# Antibody Fv variants against Methyltransferase type 11

Target, Methyltransferase type 11: MNLEIFKTNVETQEQANYLLRLLQHCISDCPISFDLQDSNRILRVHTNREISEVVCSLFVKQGFHCQKL

Starting Fv, numbered sequentially along each chain: VH: EVQLVQSGAEVKKPGSSVKVSCKASGGTFSDYDISWVRQAPGQGLEWMGVIFPAVGLTNYAQKFQGRVTITADESTSTAYMELSSLRSEDTAVYYCARMKMGSGDDGRAYWGQGTLVTVSS VL: NFMLTQPHSVSESPGKTVTISCTRSSGDIGFGYVQWYQQRPGSAPTTVIYENNKRASGVPDRFSGSIDSSSNSASLTISGLKTEDEADYYCQSFDILDIAYVFGGGTKLTVL

Co-folded model of the target and the binder:
């Protein structure tokens, strides 16, 4: 399991929940969390797969910004 | 327990519209994603679109873009699918379904009982 | 969107094992959990397998699901076939980039 961390511009818990529901269609067995209290609105994903391209492509298609840290 | 109950069967003329309702009970309605799936006689399942009530976002299959409108009313826990410019090939059973997405339950999709819409002149 | 392709029909004798395939046309089968639904005539579909290989509550353990990255496909396997297993079976996945649910064409299972 590797920890992948992303900086985002997600603002609300409803937006975060929506994006998590979408991601859980392919990585629901991996711990995923948003920290909206962090100024960078951090997304944390624990996974054995390289998912940064899928995550960032999803966020951009949904109108959000996403940068792997 | 999640249950989805749909409105009754309808007979429509070509060129008209139909609006099918899907009332949800159990769980928190704003956490649902509600899809509409149809099945023409003797045919397979055809996904039409989805609504995410918590964020008010919808997405439609390209085939139905411009003819389908999916809405939700959180105060009544009811989703709606309206299909316009009906043709005879729109004769089908229309299902609403909550597609399971996430941890904490048994992962099953929950389906309404289906609504037969017949389009005939 | 990608497509999911299933055989139109399969048949096998009671007590035997059948496998129904579900091939994804583009993108990796592993980037969208596969569900399997059973549908009897006149009824709404019901879930038998979710998230590739998990049985829904109440589904007998003779139903199993798997995915295979090399063939880019999912499989539903039913062992110890019973006559009550006669039904239509659909695979379903999710296109995360286009926000679309994708169904296979369905497979009619006959138990002879």
């Amino acid at each position: 399991m590797n920890l992948e961390i992303f900086k985002t511009n997600v603002e609300t818990q409803e937006q975060a929940n929506y994006l998590l529901r979408l991601l859980q269609h392919c990585i629901s067995d991996c711990p995923i969390s948003f920290d909206l209290q962090d100024s960078n609105r951090i997304l944390r994903v624990h996974t054995n797969r390289e998912i940064s391209e899928v995550v960032c492509s999803l966020f951009v298609k949904q109108g959000f910004h996403c940068q792997k840290l | 327990e999640v249950q989805l109950v749909q409105s009754g069967a309808e007979v429509k003329k070509p060129g008209s519209s139909v609006k099918v309702s899907c009332k949800a009970s159990g769980g928190t309605f704003s956490d649902y994603d509600i899809s509409w799936v149809r099945q023409a006689p003797g045919q397979g399942l055809e996904w039409m679109g989805v609504i995410f009530p918590a964020v008010g976002l919808t997405n439609y299959a390209q085939k139905f873009q411009g003819r389908v409108t999916i809405t939700a009313d959180e105060s009544t826990s009811t989703a709606y699918m309206e299909l316009s410019s009906l043709r005879s090939e729109d004769t089908a059973v229309y299902y609403c379904a909550r597609m399971k997405m996430g941890s904490g339950d048994d992962g099953r999709a929950y389906w309404g009982q289906g609504t037969l819409v017949t389009v005939s002149s | 969107n990608f497509m999911l392709t299933q055989p139109h029909s399969v048949s096998e004798s009671p007590g035997k094992t059948v496998t129904i395939s579900c091939t994804r046309s583009s993108g990796d089968i592993g980037f969208g959990y596969v569900q399997w639904y059973q549908q009897r005539p006149g009824s709404a579909p019901t879930t038998v397998i979710y998230e590739n290989n998990k049985r829904a509550s109440g589904v007998p353990d003779r139903f199993s699901g798997s995915i295979d990255s090399s063939s880019n496909s999912a499989s539903l396997t039913i062992s110890g076939l019973k006559t009550e297993d006669e039904a239509d079976y659909y695979c379903q996945s999710f296109d995360i980039l286009d926000i679309a649910y994708v169904f296979g064409g369905g497979t009619k299972l006959t138990v002879l």

All structures and effects of sequence changes were predicted computationally rather than measured.

## The VH loops and their VL partners

Following VH Leu57 to Arg and VH Gly107 to Arg, the Fv was predicted to bind more strongly. VH Arg57 lay against target Tyr18, as the leucine had, and VH Arg107 grazed target Ser28 where glycine had made no lasting contact. VH Asp33 also gained a salt bridge to target Arg21, so the benefit may have been indirect. Both changes entered the parent sequence.

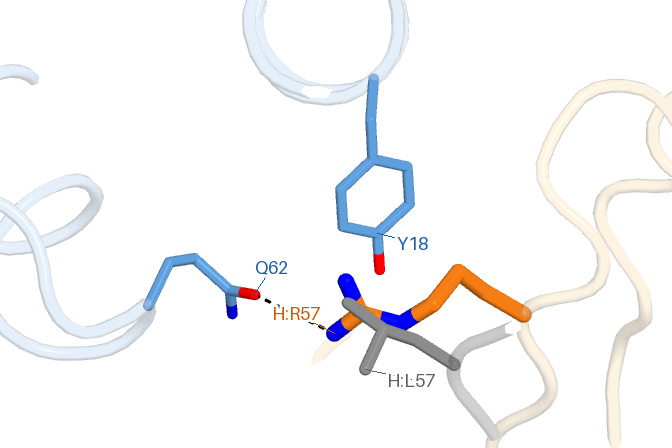
VH Leu57 to Arg, with the old side chain in gray, the new one in orange, and target Tyr18 and Gln62 in blue. These views use one predicted model apiece and draw its polar contacts as dashes; the text follows the consensus of the predictions, so the two can differ.

In the candidate carrying VH Gly102 to Arg and VL Ala56 to Pro, predicted binding was roughly preserved. VH position 102 went from brushing target Arg21 and Gln24 to a backbone hydrogen bond with Gln24, while VL position 56 stayed out of steady contact. Neither change was kept.

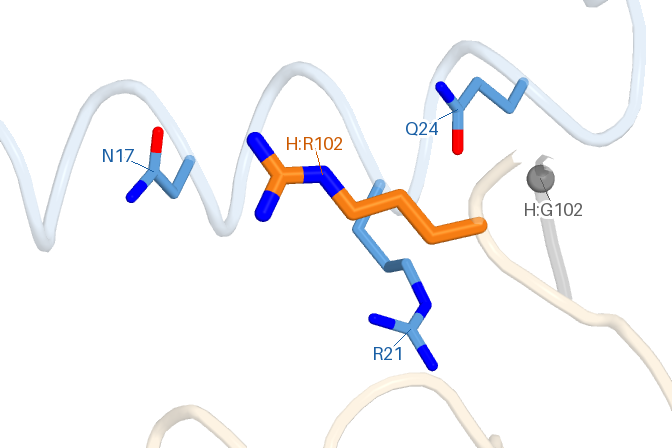
VH Gly102 to Arg, with target Asn17, Arg21 and Gln24.

VH Gly102 to Gln with VL Ile96 to Trp gave a large loss of predicted affinity. VH Gln102 met target Gln24 through packing and a backbone hydrogen bond. VL Ile96 had rested on target Leu22, Leu23 and Leu58, whereas tryptophan reached Val54 and Leu58, and neighboring VL Leu97 lost target Leu58. The indole was probably too bulky for this leucine patch, and the parent sequence was retained.

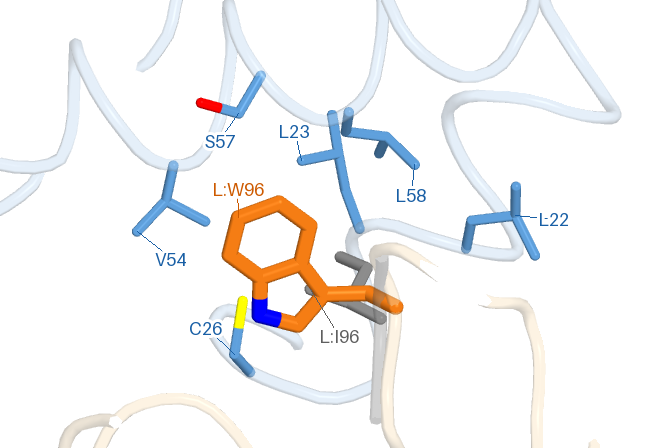
VL Ile96 to Trp, with target Leu22, Leu23, Val54 and Leu58.

Under VH Arg57 to Ile and VL Phe31 to Val, modelled binding was worse. The new residues kept the same target partners, Tyr18 and Val54 respectively, so the contacts did not explain the decline. Both changes were dropped.

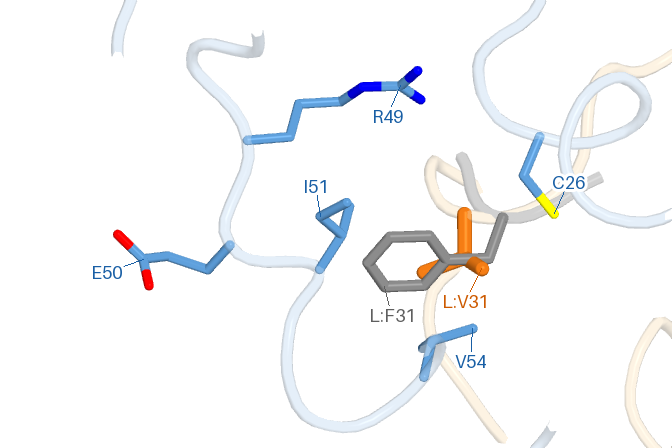
VL Phe31 to Val, with target Cys26, Arg49, Ile51 and Val54.

## The target helix around Arg21 and His25

Following VH Asp31 to Tyr and VL Phe94 to Thr, the Fv was expected to bind more weakly. VH position 31 lost its backbone hydrogen bond to target Arg21, and VH Asp33 lost its salt bridge there. VL Thr94 hydrogen-bonded to target His25, but both it and VL Ile96 left target Leu22. Either set of losses could have outweighed the new bond, and the candidate was set aside.

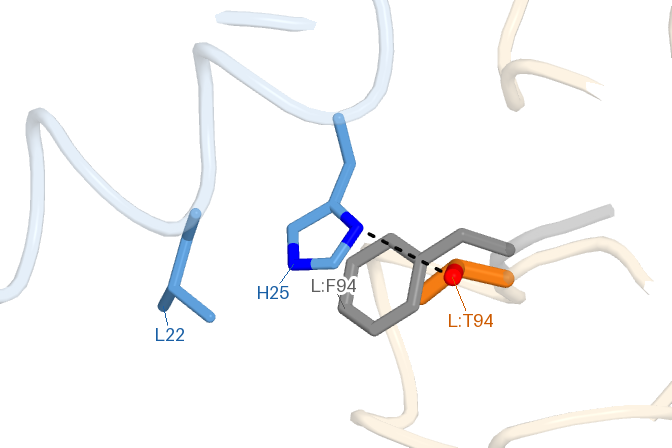
VL Phe94 to Thr, with target Leu22 and His25.

The candidate with VH Phe52 to Met and VL Tyr33 to Val approximately preserved computed binding. Methionine kept target Leu22 but not Tyr18 or Arg21. Valine retained the backbone bond to target His25 while giving up the tyrosine's hydrogen bonds to Ser28 and Asp29. New contacts from VH Ser30 and VH Val55 to target Arg21 may have compensated. The parent sequence stayed unchanged.

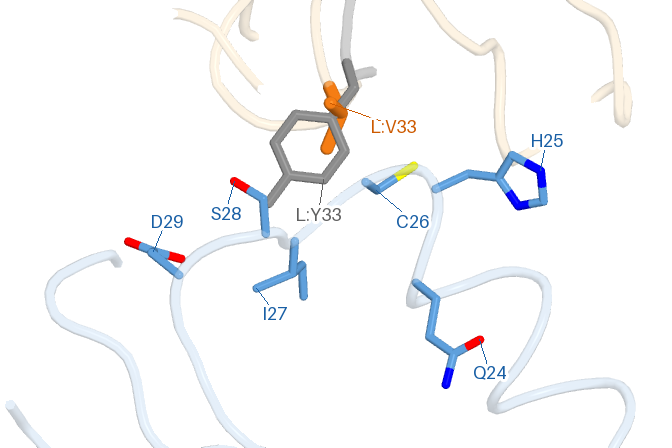
VL Tyr33 to Val, with target His25, Cys26, Ser28 and Asp29.

VH Asp33 to Leu with VH Gly102 to Arg produced a loss of predicted affinity. Neither new residue held a steady contact, and target Arg21 lost both its salt bridge and its backbone hydrogen bond with VH Asp31. Because VH Arg102 had been tolerated earlier, removal of the carboxylate was the likelier cause. Neither change was carried forward.

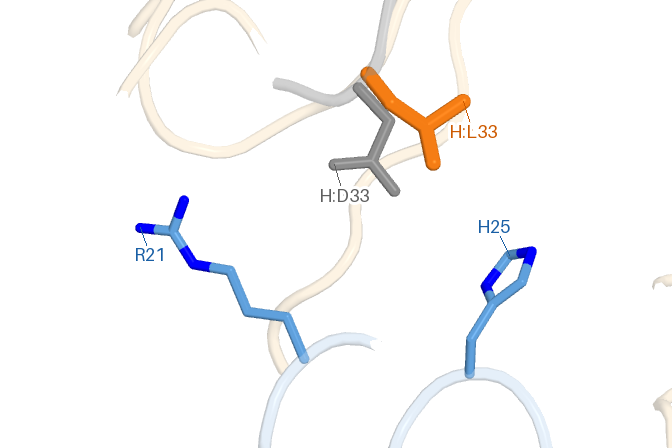
VH Asp33 to Leu, with target Arg21 and His25.

Under VH Pro53 to Leu and VH Gly102 to Phe, predicted binding was better. Where glycine had hardly reached the target, phenylalanine spread across Arg21, Gln24, His25 and Ser28. VH Val55 gained target Asn17, although VL Tyr33 loosened its hold on target His25 and Cys26. The ring plausibly covered exposed helix surface, but an indirect effect of VH position 53, out of contact before and after, remained possible. This candidate became the parent sequence.

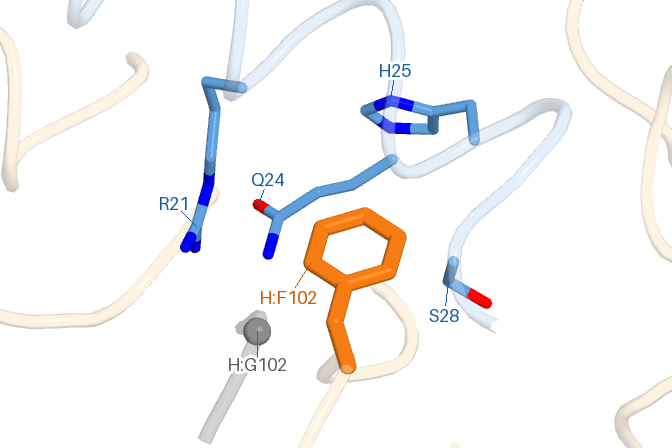
VH Gly102 to Phe, with target Arg21, Gln24, His25 and Ser28.

## The leucine patch and surrounding charges

Following VL Gly30 to Val and VL Ile99 to Phe, the Fv was predicted to bind far more weakly. The glycine had made a backbone hydrogen bond to target Arg49, and the isoleucine had touched target Leu22. The candidate could not be placed reliably on the target, leaving loop strain or crowding as conjectures, and it was discarded.

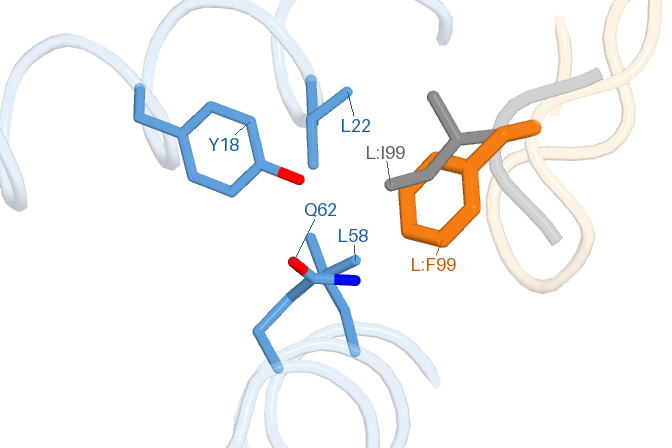
VL Ile99 to Phe, with target Tyr18, Leu22, Leu58 and Gln62.

In the candidate bearing VH Asp33 to Lys and VH Met101 to Asp, modelled binding was greatly diminished. Lysine touched target His25 but put a positive charge beside Arg21, probably turning a salt bridge into repulsion. VH Asp101 lacked even the methionine's marginal contact with that arginine, which VH Asp31 and VH Phe102 also released. The parent sequence stood.

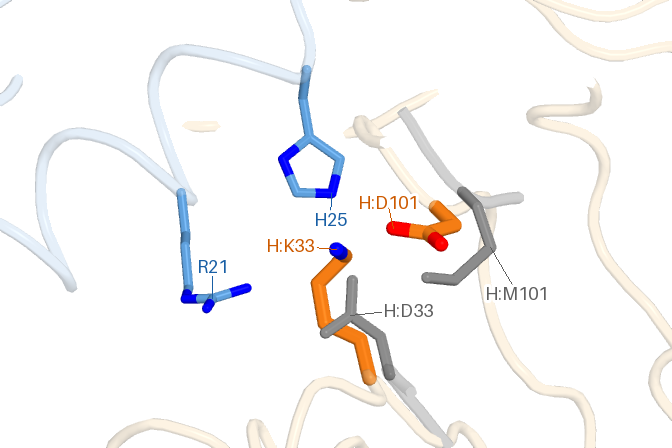
VH Asp33 to Lys and VH Met101 to Asp, with target Arg21 and His25.

VH Arg57 to Ile with VL Leu97 to Phe brought a loss of computed affinity. Isoleucine still met target Tyr18, and phenylalanine still met target Ser57 and Leu58. VL Tyr33 regained contacts, but VH Phe52 and VL Ile96 came off target Leu22. This second decline involving VH Ile57 cast suspicion on it without isolating it. Neither change was adopted.

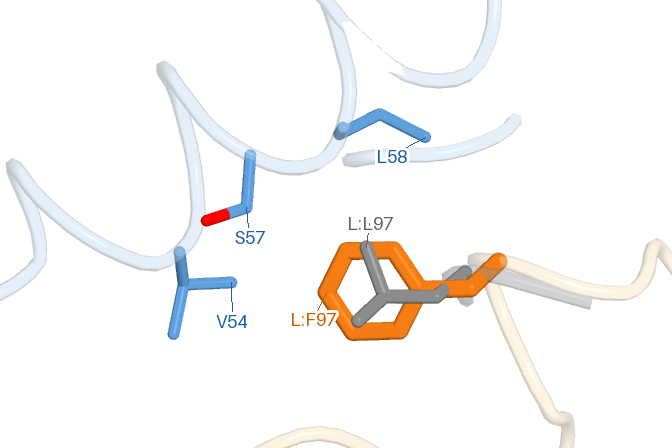
VL Leu97 to Phe, with target Val54, Ser57 and Leu58.

Under VH Arg57 to Lys and VL Asp98 to Glu, predicted binding was essentially unaffected. Both changes conserved charge, consistent with the surviving packing against target Tyr18 and salt bridge to target Lys61, respectively. The parent sequence was kept.

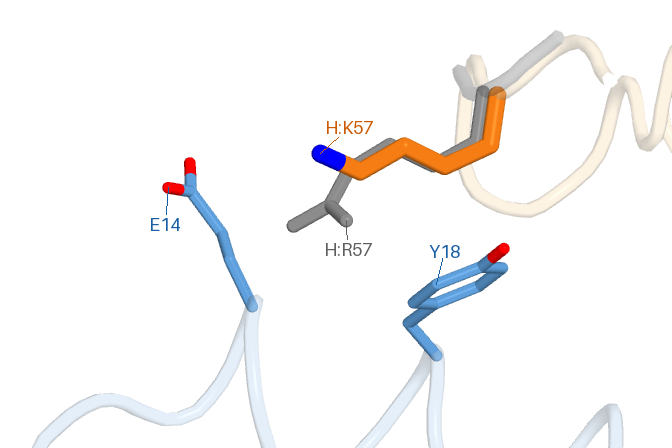
VH Arg57 to Lys, with target Glu14 and Tyr18.

## VL and VH side chains bordering target His25

Following VL Phe94 to Asn and VL Ile96 to Met, the Fv was expected to bind much more weakly. The phenylalanine had covered target His25, and the isoleucine had sat among target Leu22, Leu23, Cys26 and Leu58. A polar amide and a more flexible chain may have undone this packing, though no dependable structure emerged to show it. Both changes were rejected.

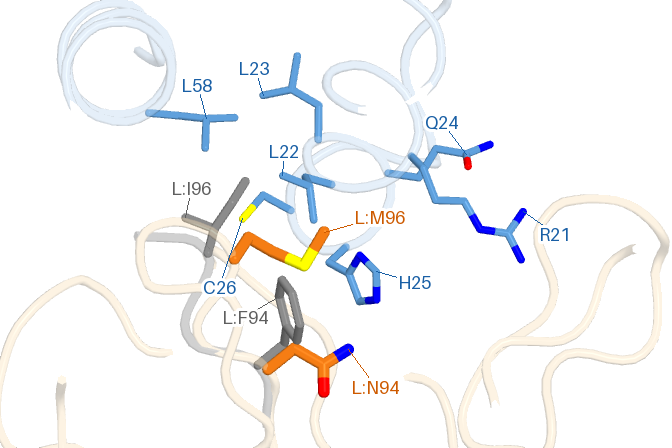
VL Phe94 to Asn and VL Ile96 to Met, laid onto the parent's pose, with target Leu22, Leu23, His25 and Leu58.

In the candidate combining VL Tyr33 to Asn and VL Tyr101 to Phe, predicted binding was enhanced. VL Tyr33 had by then only skimmed the target, whereas asparagine hydrogen-bonded to target Ser28 and the backbone of Gln24 and His25. VL Phe101 lost the hydroxyl's bond to target His25 but stayed against it, and VH Asp33 gained a hydrogen bond to that histidine. The backbones of VL Gly32 and target Cys26 also paired. A short amide appeared to suit the helix end, although neither change was tested alone. Both joined the parent sequence.

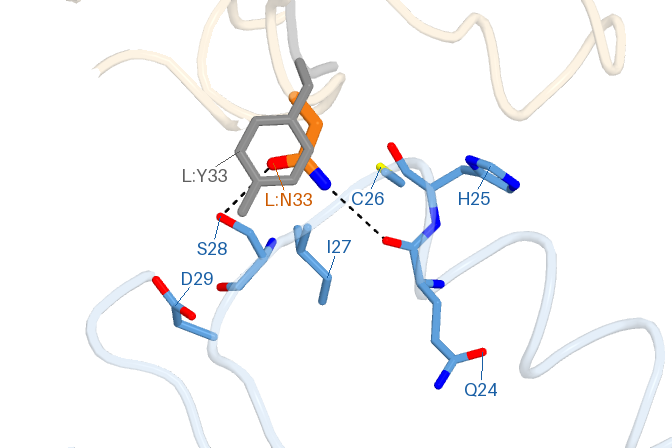
VL Tyr33 to Asn, with target Gln24, His25, Cys26 and Ser28.

VH Asp33 to Leu with VH Phe52 to Val led to a large loss of predicted affinity. Leucine touched target His25 but could not reproduce the polar bonds to Arg21 and His25. Valine scarcely reached target Tyr18, where phenylalanine had covered Tyr18 and Leu22. New hydrogen bonds from VH Arg57 and VH Arg107 apparently did not compensate, and the changes were dropped.

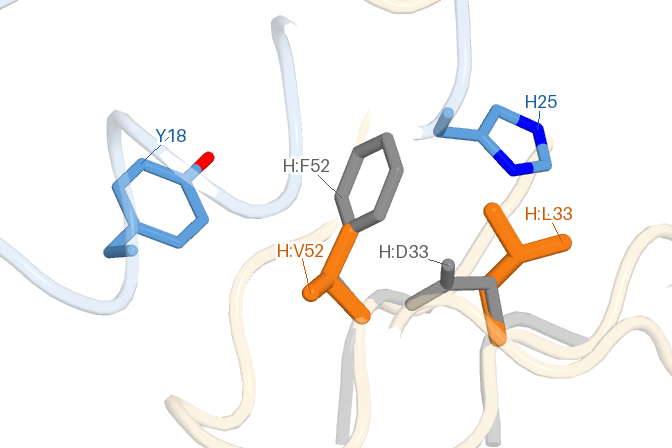
VH Asp33 to Leu and VH Phe52 to Val, with the parent laid onto the new pose beside target Tyr18 and His25.

## The whole interface

The best design came from the candidate that introduced VL Asn33 and VL Phe101, and it also carried VH Leu53, Arg57, Phe102 and Arg107. Its modelled interface was confident, and its predicted binding far exceeded that of the starting Fv.

Final Fv: VH: EVQLVQSGAEVKKPGSSVKVSCKASGGTFSDYDISWVRQAPGQGLEWMGVIFLAVGRTNYAQKFQGRVTITADESTSTAYMELSSLRSEDTAVYYCARMKMFSGDDRRAYWGQGTLVTVSS VL: NFMLTQPHSVSESPGKTVTISCTRSSGDIGFGNVQWYQQRPGSAPTTVIYENNKRASGVPDRFSGSIDSSSNSASLTISGLKTEDEADYYCQSFDILDIAFVFGGGTKLTVL

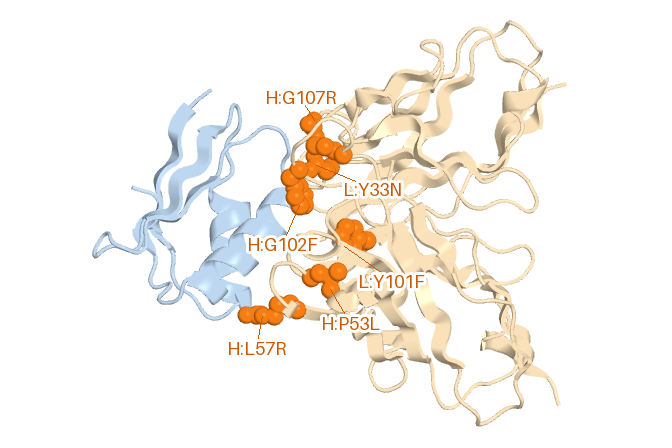
The final complex, with the target in pale blue, the Fv in pale orange and side chains differing from the start as orange spheres.

Because changes came in pairs, individual preferences remained inferences. Along the target's Arg21 to Ser28 stretch, the predictions favored a carboxylate at VH 33, an aromatic ring at VH 102 and a short amide at VL 33, with phenylalanines at VL 94 and VL 101 against target His25. The target's Leu22, Leu23 and Leu58 patch was best served by branched aliphatic residues at VL 96, 97 and 99. Toward the edges, the predictions supported arginine or lysine at VH 57 beside target Tyr18, and either acid at VL 98 opposite target Lys61. VH 52 accommodated phenylalanine or methionine.

The predictions disfavored candidates that put leucine or lysine at VH 33, introduced aromatic bulk at VL 96, 97 or 99, or made VL 94 small and polar. They also weighed against those with isoleucine at VH 57 or valine at VH 52, VL 30 or VL 31.